# Substitutions in an antibody Fv against an ACT domain-containing protein

The target was an ACT domain-containing protein from Pseudonocardiaceae: MSLDVGSASYHIRSARPSFPARRRIATYFTGGVDGLLALSAALRQGGYRVQDLSVDVRDGVTEGSMVCTVLISDGGVEPLLDHLRALPPVVSSELL

The starting Fv, numbered sequentially along each chain, was: VH: QVQLVQSGAEVKKPGASVKVSCKGSGYTFRNYDIHWVRQAPGQRLEWIGEIWRADLYAKYNQKFKGRVTLTVDISASTAYMELSSLRSEDTAVYYCARNPDEDGNDILAIWGQGTLVTVSS VL: DVVMTQSPLSLPVTPGEPASISCRSSQSVEFYGDFTFLNWYLQKPGQSPQLLIYGASYRASGVPDRFSGSGSGTDFTLKISRVEAEDVGVYYCMQSLELPLTFGQGTKVEIK

Modelled complex:
Amino acid sequence: MSLDVGSASYHIRSARPSFPARRRIATYFTGGVDGLLALSAALRQGGYRVQDLSVDVRDGVTEGSMVCTVLISDGGVEPLLDHLRALPPVVSSELL
Amino acid sequence: QVQLVQSGAEVKKPGASVKVSCKGSGYTFRNYDIHWVRQAPGQRLEWIGEIWRADLYAKYNQKFKGRVTLTVDISASTAYMELSSLRSEDTAVYYCARNPDEDGNDILAIWGQGTLVTVSS
Amino acid sequence: DVVMTQSPLSLPVTPGEPASISCRSSQSVEFYGDFTFLNWYLQKPGQSPQLLIYGASYRASGVPDRFSGSGSGTDFTLKISRVEAEDVGVYYCMQSLELPLTFGQGTKVEIK
Repeated sequence: MSLDVGSASYHIRSARPSFPARRRIATYFTGGVDGLLALSAALRQGGYRVQDLSVDVRDGVTEGSMVCTVLISDGGVEPLLDHLRALPPVVSSELL
Repeated sequence: QVQLVQSGAEVKKPGASVKVSCKGSGYTFRNYDIHWVRQAPGQRLEWIGEIWRADLYAKYNQKFKGRVTLTVDISASTAYMELSSLRSEDTAVYYCARNPDEDGNDILAIWGQGTLVTVSS
Repeated sequence: DVVMTQSPLSLPVTPGEPASISCRSSQSVEFYGDFTFLNWYLQKPGQSPQLLIYGASYRASGVPDRFSGSGSGTDFTLKISRVEAEDVGVYYCMQSLELPLTFGQGTKVEIK
């Protein structure tokens, strides 16, 4: 018999400690390379464990994008998003 | 009932490719990542890679990079693993697995039944 | 890659008696001391692996309370307080802090 952990709600319950996981965050920004530098500096200064990132900045396109994978607790996600959203070049930042 | 159902056993010759499917049901497929793991006879489990739900970004165990491709057809709720340039040491049972919820994406909670791939000359 | 080392590799047990399995990682699998990325799986004969323990010590849904996990840093233990016939199979530890995800060699638990 296979173990069926089936239900829409197989959750690791709330009485557990904050559960860090690999999370992907998409951030859209202006200012090209200068905007990217601001994002990168914020990630470094915050001490986030960044596993990878990819960037799409194109000449003649107003917005660039950065998608990064970070190892971060559930409770750390909204503070990170708030920090990025507060940077002047950032248009939006969201959890994927 | 949450399930991952994989395609059937395959017999291949060295140098061929194989594509294993993994169909999810009983949940919203696009909300979960899919991992692939294999087990050669008498050997430990070996992680092949994962594909991320939202942007379908794949990460691979470097051991397989260049030979493995992970894809998803969201409309069919099906993930695929293709392994090329097969060798006899690729003979193994191949599993897909899913995380338990969005915040536990590196925990392999739900597993497919496995697909035996046999590579023989 | 993080190397996971289990002992013993073979563990014959008498039903009703306790069993203990050790797992050691080549580097810490703790996230800033808060969470431990250490999982235990059981693969029963002819079946897919099933999750038993995550976070070193948390039982997965539906797992009997005779299974318990402990440890920190690099040294971890899975205990079965009273082995039942249905507990036979190969037990694997796995770390998920670093990619690639890596498994131990497995410990085959069988009735003697």

All structures and binding outcomes described here were predicted by computation, and none was measured in an assay.

## Light-chain F35Y and Y58V

Light-chain F35Y and Y58V were expected to make binding neither stronger nor weaker. The new Tyr35 lay against target Phe19 and Pro20, as phenylalanine had, while Val58 gave up the contact with target Pro17. The pose shifted, and new contacts, including a hydrogen bond from the light-chain Leu97 backbone to target Gln51, may have compensated. The starting design remained the running best.

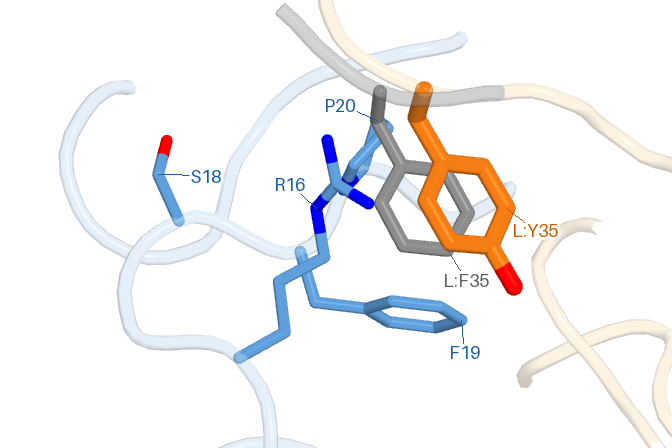
Light-chain F35Y beside target Phe19 and Pro20, with the old side chain gray, the new one orange and target residues blue. Only one of the repeated predictions is pictured each time, with dashes for its possible hydrogen bonds; the discussion ignores those that don't recur across predictions.

## Heavy-chain Y57T with light-chain F35L and L99D

For heavy-chain Y57T with light-chain F35L and L99D, the predicted consequence was far weaker binding. The original residues had touched target Arg24, Phe19 and Pro20, and Arg22 and Gln51, respectively. The mutant could not be placed reliably, so its contacts offered no explanation, although removing two rings and a leucine plausibly cost packing surface.

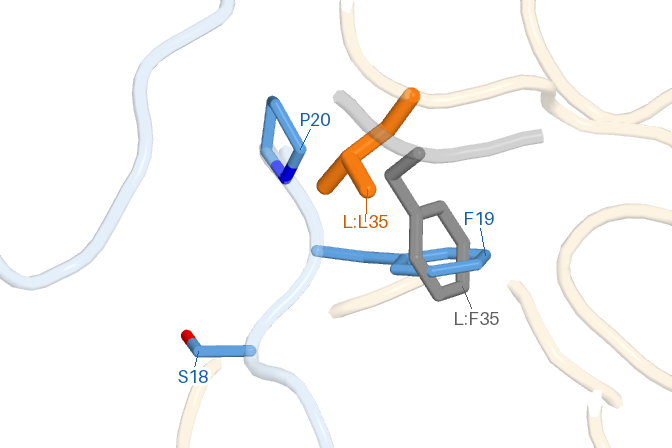
Light-chain F35L with target Ser18, Phe19 and Pro20.

## Heavy-chain D101E and D103P with light-chain L97I

Swapping in heavy-chain D101E and D103P with light-chain L97I left an equally good predicted binder, and the mutant was not kept. Both heavy-chain positions only grazed the target, before and after. Light-chain Ile97 preserved the packing against target Arg49 and the hydrogen bond to target Arg22, which came from the binder's backbone and so did not require leucine.

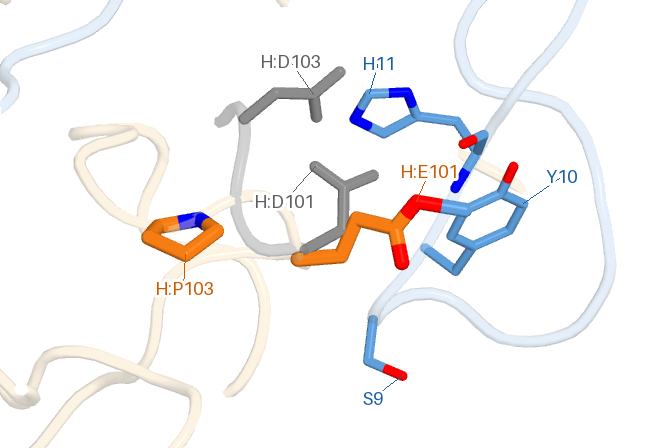
Heavy-chain D103P and D101E with target Ser9, Tyr10 and His11, the old binder superimposed on the new pose.

## Heavy-chain N105A

Judged against the running best, heavy-chain N105A conferred no change in predicted binding. Asn105 had rested against target Arg22 and hydrogen-bonded to its backbone, and alanine did neither. Either these contacts mattered little or the shifted pose made up for them, for instance by bringing light-chain Phe37 onto target Phe19. Asparagine was retained.

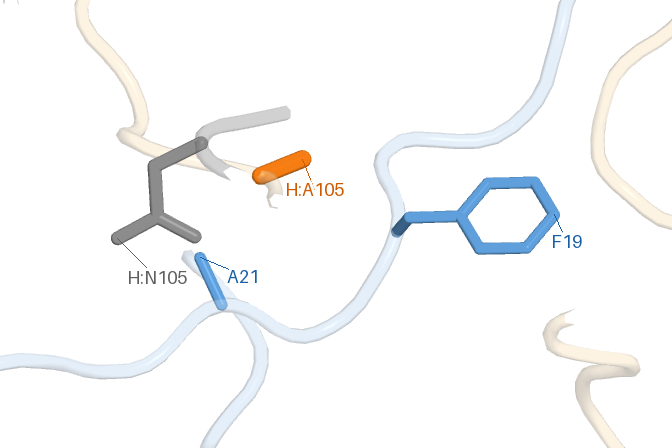
Heavy-chain N105A with target Phe19 and Ala21, the old binder superimposed on the new pose.

## Heavy-chain D55S

Heavy-chain D55S appeared to impair predicted binding. Asp55, in CDR-H2, had formed a salt bridge with target Arg24 and touched target Leu96. The shorter, neutral serine made no lasting contact, and neighboring heavy-chain Ala54 also parted from Leu96. Loss of the charge pair was the likeliest cause.

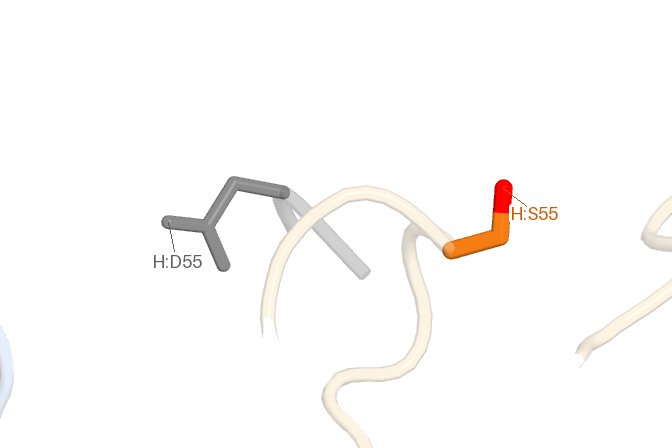
Heavy-chain D55S, the old binder superimposed on the new pose, with no target residue near enough to draw.

## Heavy-chain D55Y and A109M

There was reason to expect weaker binding from heavy-chain D55Y and A109M. No dependable pose emerged to explain this. Ala109 had made no persistent target contact, so suspicion fell on Tyr55, which could not form a salt bridge with target Arg24, but the two effects were not separated.

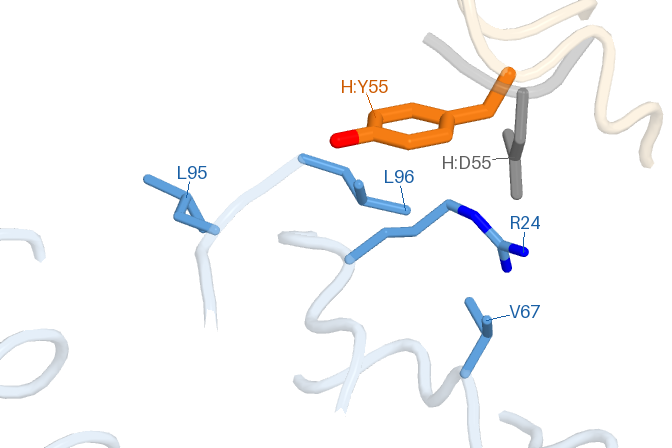
Heavy-chain D55Y with target Arg24, Val67 and Leu96, the mutant superimposed on the earlier pose.

## Light-chain Y32W and A60L

With light-chain Y32W and A60L, predicted binding held steady. Tyr32 had only brushed target Gly47 and Arg49, whereas the larger tryptophan packed against Arg49. Light-chain position 60 remained unengaged. As the pose shifted, heavy-chain Asn105 lost its hydrogen bond to the target Arg22 backbone. The added packing brought no net benefit, and neither substitution was kept.

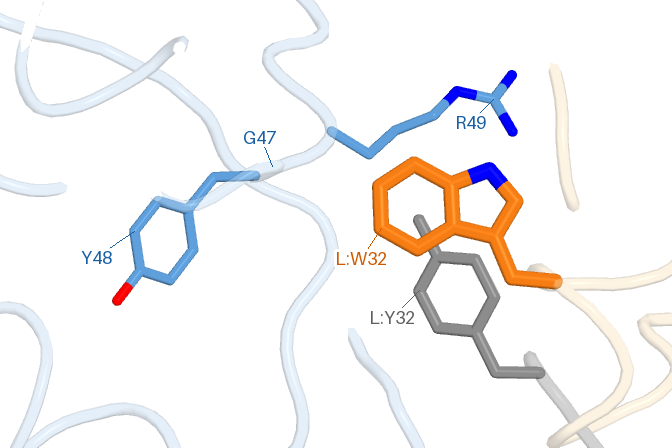
Light-chain Y32W with target Gly47, Tyr48 and Arg49.

## Heavy-chain W52F

Swapping in heavy-chain W52F gave a stronger predicted binder, which became the running best. Phenylalanine lay against target Arg22 and Arg24, as tryptophan had; aromatic faces suit the flat, charged tip of arginine. The smaller ring probably let the Fv settle more favorably. In the shifted pose, heavy-chain Tyr57 gained a hydrogen bond to target Asp52 and light-chain Phe37 reached target Phe19, although light-chain Leu99 left target Gln51.

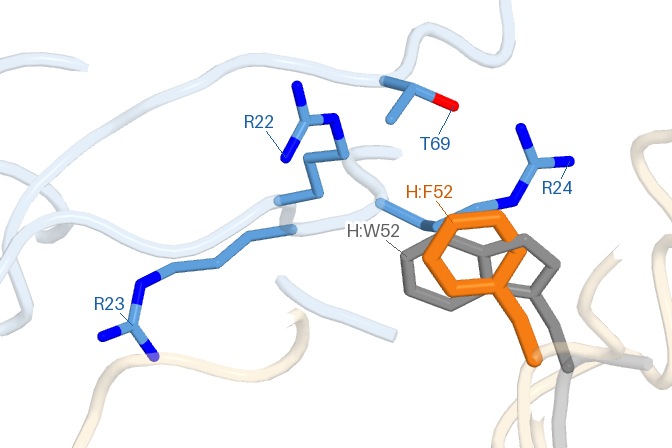
Heavy-chain W52F with target Arg22, Arg23, Arg24 and Thr69.

## Heavy-chain Y57N and E102D with light-chain F35H

Judged against the new running best, heavy-chain Y57N and E102D with light-chain F35H diminished predicted binding. Heavy-chain Asn57 still touched target Arg24 but no longer bonded to target Asp52. Heavy-chain Glu102 had hydrogen-bonded to the backbone of target Ile12 and Arg13, and the shorter aspartate lost both bonds. Light-chain His35 kept the packing on target Phe19 and Pro20, so the heavy-chain losses seemed the likelier causes.

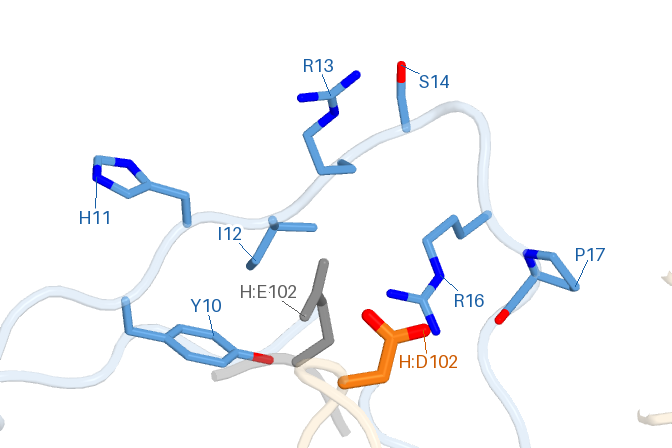
Heavy-chain E102D with target residues including Tyr10, His11, Ile12, Arg13 and Arg16.

## Heavy-chain E50Q and F52D with light-chain Y54Q

Heavy-chain E50Q and F52D with light-chain Y54Q appeared to impair computed binding. Heavy-chain position 50 stayed marginal, while heavy-chain Asp52 touched target Arg24 but lost target Arg22. Light-chain Gln54 traded target Ile12 and Arg13 for a hydrogen bond to target Arg16. The pose moved, and heavy-chain Tyr57 lost its bond to target Asp52. An acid seemed a poor replacement for the ring, even beside arginines, though it was not tested alone.

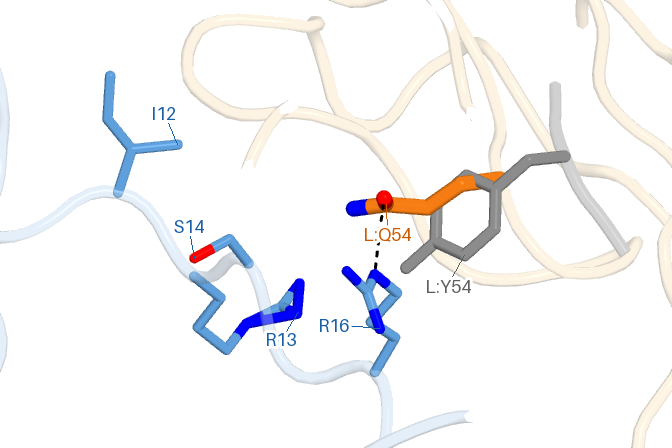
Light-chain Y54Q with target Ile12, Arg13, Ser14 and Arg16.

## Heavy-chain D103T and N105S with light-chain L99Y

There was reason to expect stronger binding from heavy-chain D103T and N105S with light-chain L99Y, and all three joined W52F in the running best. Light-chain Leu99 had touched only target Arg22; in a shifted pose, tyrosine also hydrogen-bonded to it and reached target Gln51.

Heavy-chain Thr103 and Ser105 merely skimmed the target. Their predecessors' hydrogen bonds disappeared, as did the salt bridge from heavy-chain Asp103 to target Arg23. However, that aspartate had also sat near target Asp74, a like charge. Relieved repulsion or the new aromatic contact could have explained the gain.

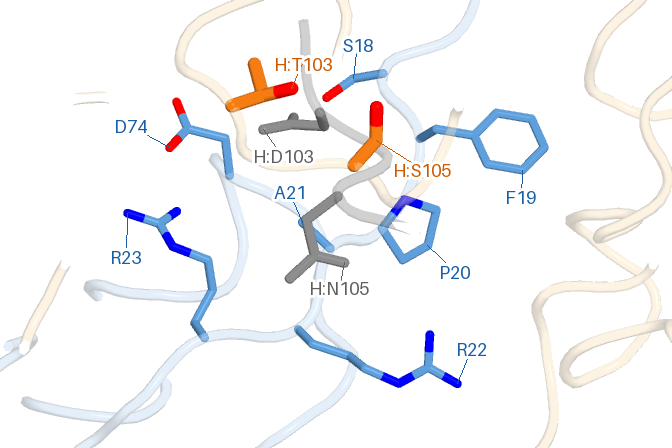
Heavy-chain D103T and N105S with target Ser18 through Arg23 and Asp74.

## Heavy-chain Y57H with light-chain Y99Q

For heavy-chain Y57H with light-chain Y99Q, the predicted consequence was much weaker binding. Heavy-chain His57 stayed on target Arg24 but lost both packing and hydrogen bonding with target Asp52. Light-chain Gln99 still touched target Arg22 but neither bonded to it nor reached target Gln51. Each tyrosine had spanned an arginine and a second strand residue, and losing both spans probably accounted for the large decline.

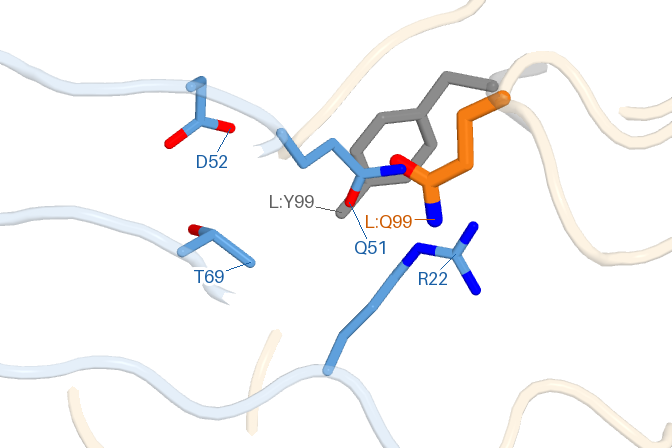
Light-chain Y99Q with target Arg22, Gln51, Asp52 and Thr69.

## Heavy-chain D55Q

Swapping in heavy-chain D55Q left a far weaker predicted binder. Glutamine hydrogen-bonded to target Arg24 and the target Leu96 backbone, but the salt bridge was gone. Nearby, heavy-chain Phe52, Ala54 and Tyr57 lost packing against target Thr69, Leu96 and Asp52, respectively. Together with D55S and D55Y, this suggested that neutral contacts could not replace the charge and compact fit of aspartate.

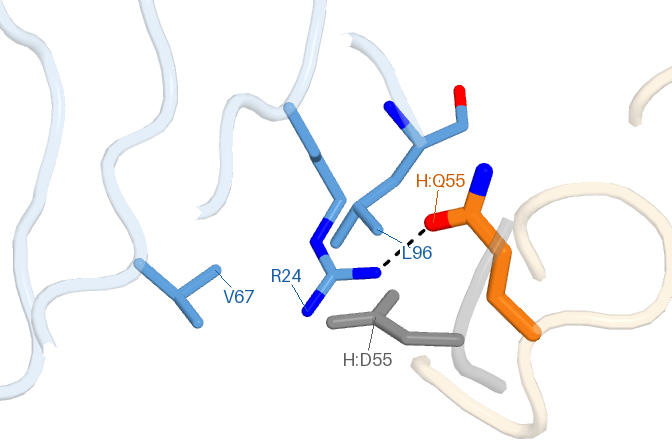
Heavy-chain D55Q with target Arg24, Val67 and Leu96.

## Heavy-chain F52Y and S105K with light-chain Y99W

Relative to the running best, heavy-chain F52Y and S105K with light-chain Y99W conferred diminished predicted binding. Heavy-chain Tyr52 lost contact with target Thr69, and heavy-chain Lys105, though touching target Phe19, brought a positive charge near target Arg16. Light-chain Trp99 spread onto target Asp52 and Thr69 but made no hydrogen bond to target Arg22. Repulsion or the poorer fit of larger side chains may have outweighed the broader contact.

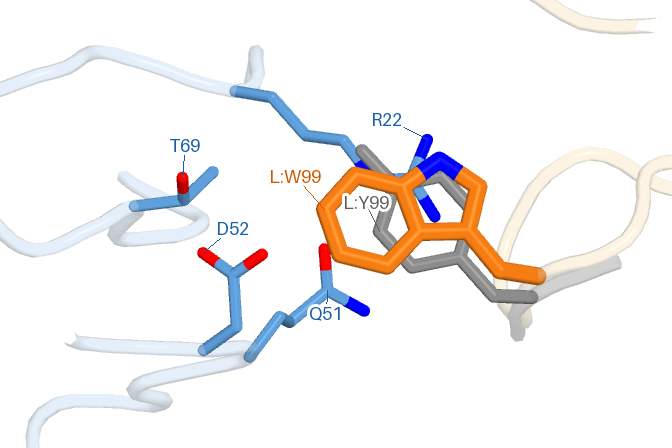
Light-chain Y99W with target Arg22, Gln51, Asp52 and Thr69.

## Heavy-chain A54G with light-chain F37L

Heavy-chain A54G with light-chain F37L appeared to improve predicted binding, and both were carried forward. Heavy-chain Gly54 retained little of alanine's contact with target Leu96. Light-chain Leu37 kept target Phe19 and Pro20 but released target Leu71. Meanwhile, light-chain Phe35 gained target Ser18 and light-chain Tyr58 gained target Phe19, although light-chain Tyr99 lost its hydrogen bond to target Arg22. Smaller residues may have let their neighbors settle closer, but the contacts did not fully explain the gain.

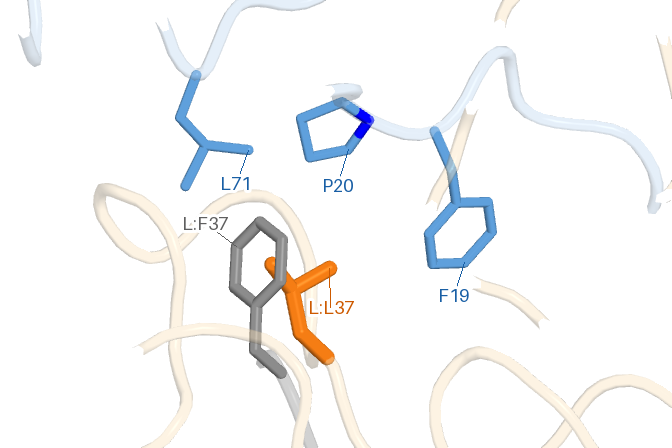
Light-chain F37L with target Phe19, Pro20 and Leu71.

## Heavy-chain W52F, A54G, D103T and N105S with light-chain F37L and L99Y

The best design overall carried these six substitutions. It was predicted to bind far better than the starting Fv, through a confidently modeled interface.

Its sequence was: VH: QVQLVQSGAEVKKPGASVKVSCKGSGYTFRNYDIHWVRQAPGQRLEWIGEIFRGDLYAKYNQKFKGRVTLTVDISASTAYMELSSLRSEDTAVYYCARNPDETGSDILAIWGQGTLVTVSS VL: DVVMTQSPLSLPVTPGEPASISCRSSQSVEFYGDFTLLNWYLQKPGQSPQLLIYGASYRASGVPDRFSGSGSGTDFTLKISRVEAEDVGVYYCMQSLEYPLTFGQGTKVEIK

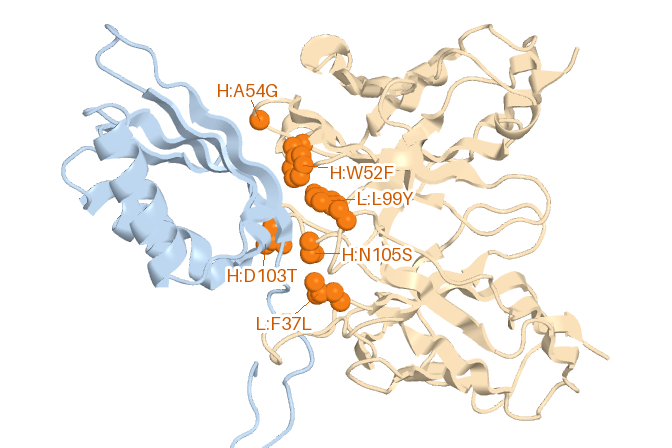
The final complex, with the target pale blue, the binder pale orange and side chains that differ from the start as orange spheres.

## What the predictions favored

The predictions favored acids and aromatic rings around the target's strand arginines. On the heavy chain, the clearest preferences, each tested alone, were Asp55 opposite target Arg24 and phenylalanine over tryptophan at position 52, against target Arg22 and Arg24. Combined substitutions also supported heavy-chain Tyr57, linking target Arg24 and Asp52, and light-chain Tyr99, linking target Arg22 and Gln51, though the latter's hydrogen bond seemed dispensable.

Hydrophobic light-chain residues, Phe31, Phe35, Leu37, Tyr54 and Tyr58, covered the target loop around Phe19 and Pro20, and the backbone of light-chain Ser96 and Leu97 bonded to target Arg22. Three untested salt bridges also persisted: heavy-chain Asp106 to target Arg22, heavy-chain Lys59 to target Asp52, and light-chain Glu98 to target Arg49.

Above all, the predictions disfavored neutral replacements for heavy-chain Asp55. Less certainly, they argued against replacing heavy-chain Tyr57, putting aspartate or glutamine at light-chain 99, enlarging the rings at heavy-chain 52 and light-chain 99, and placing like charges near target Arg16 or Asp74.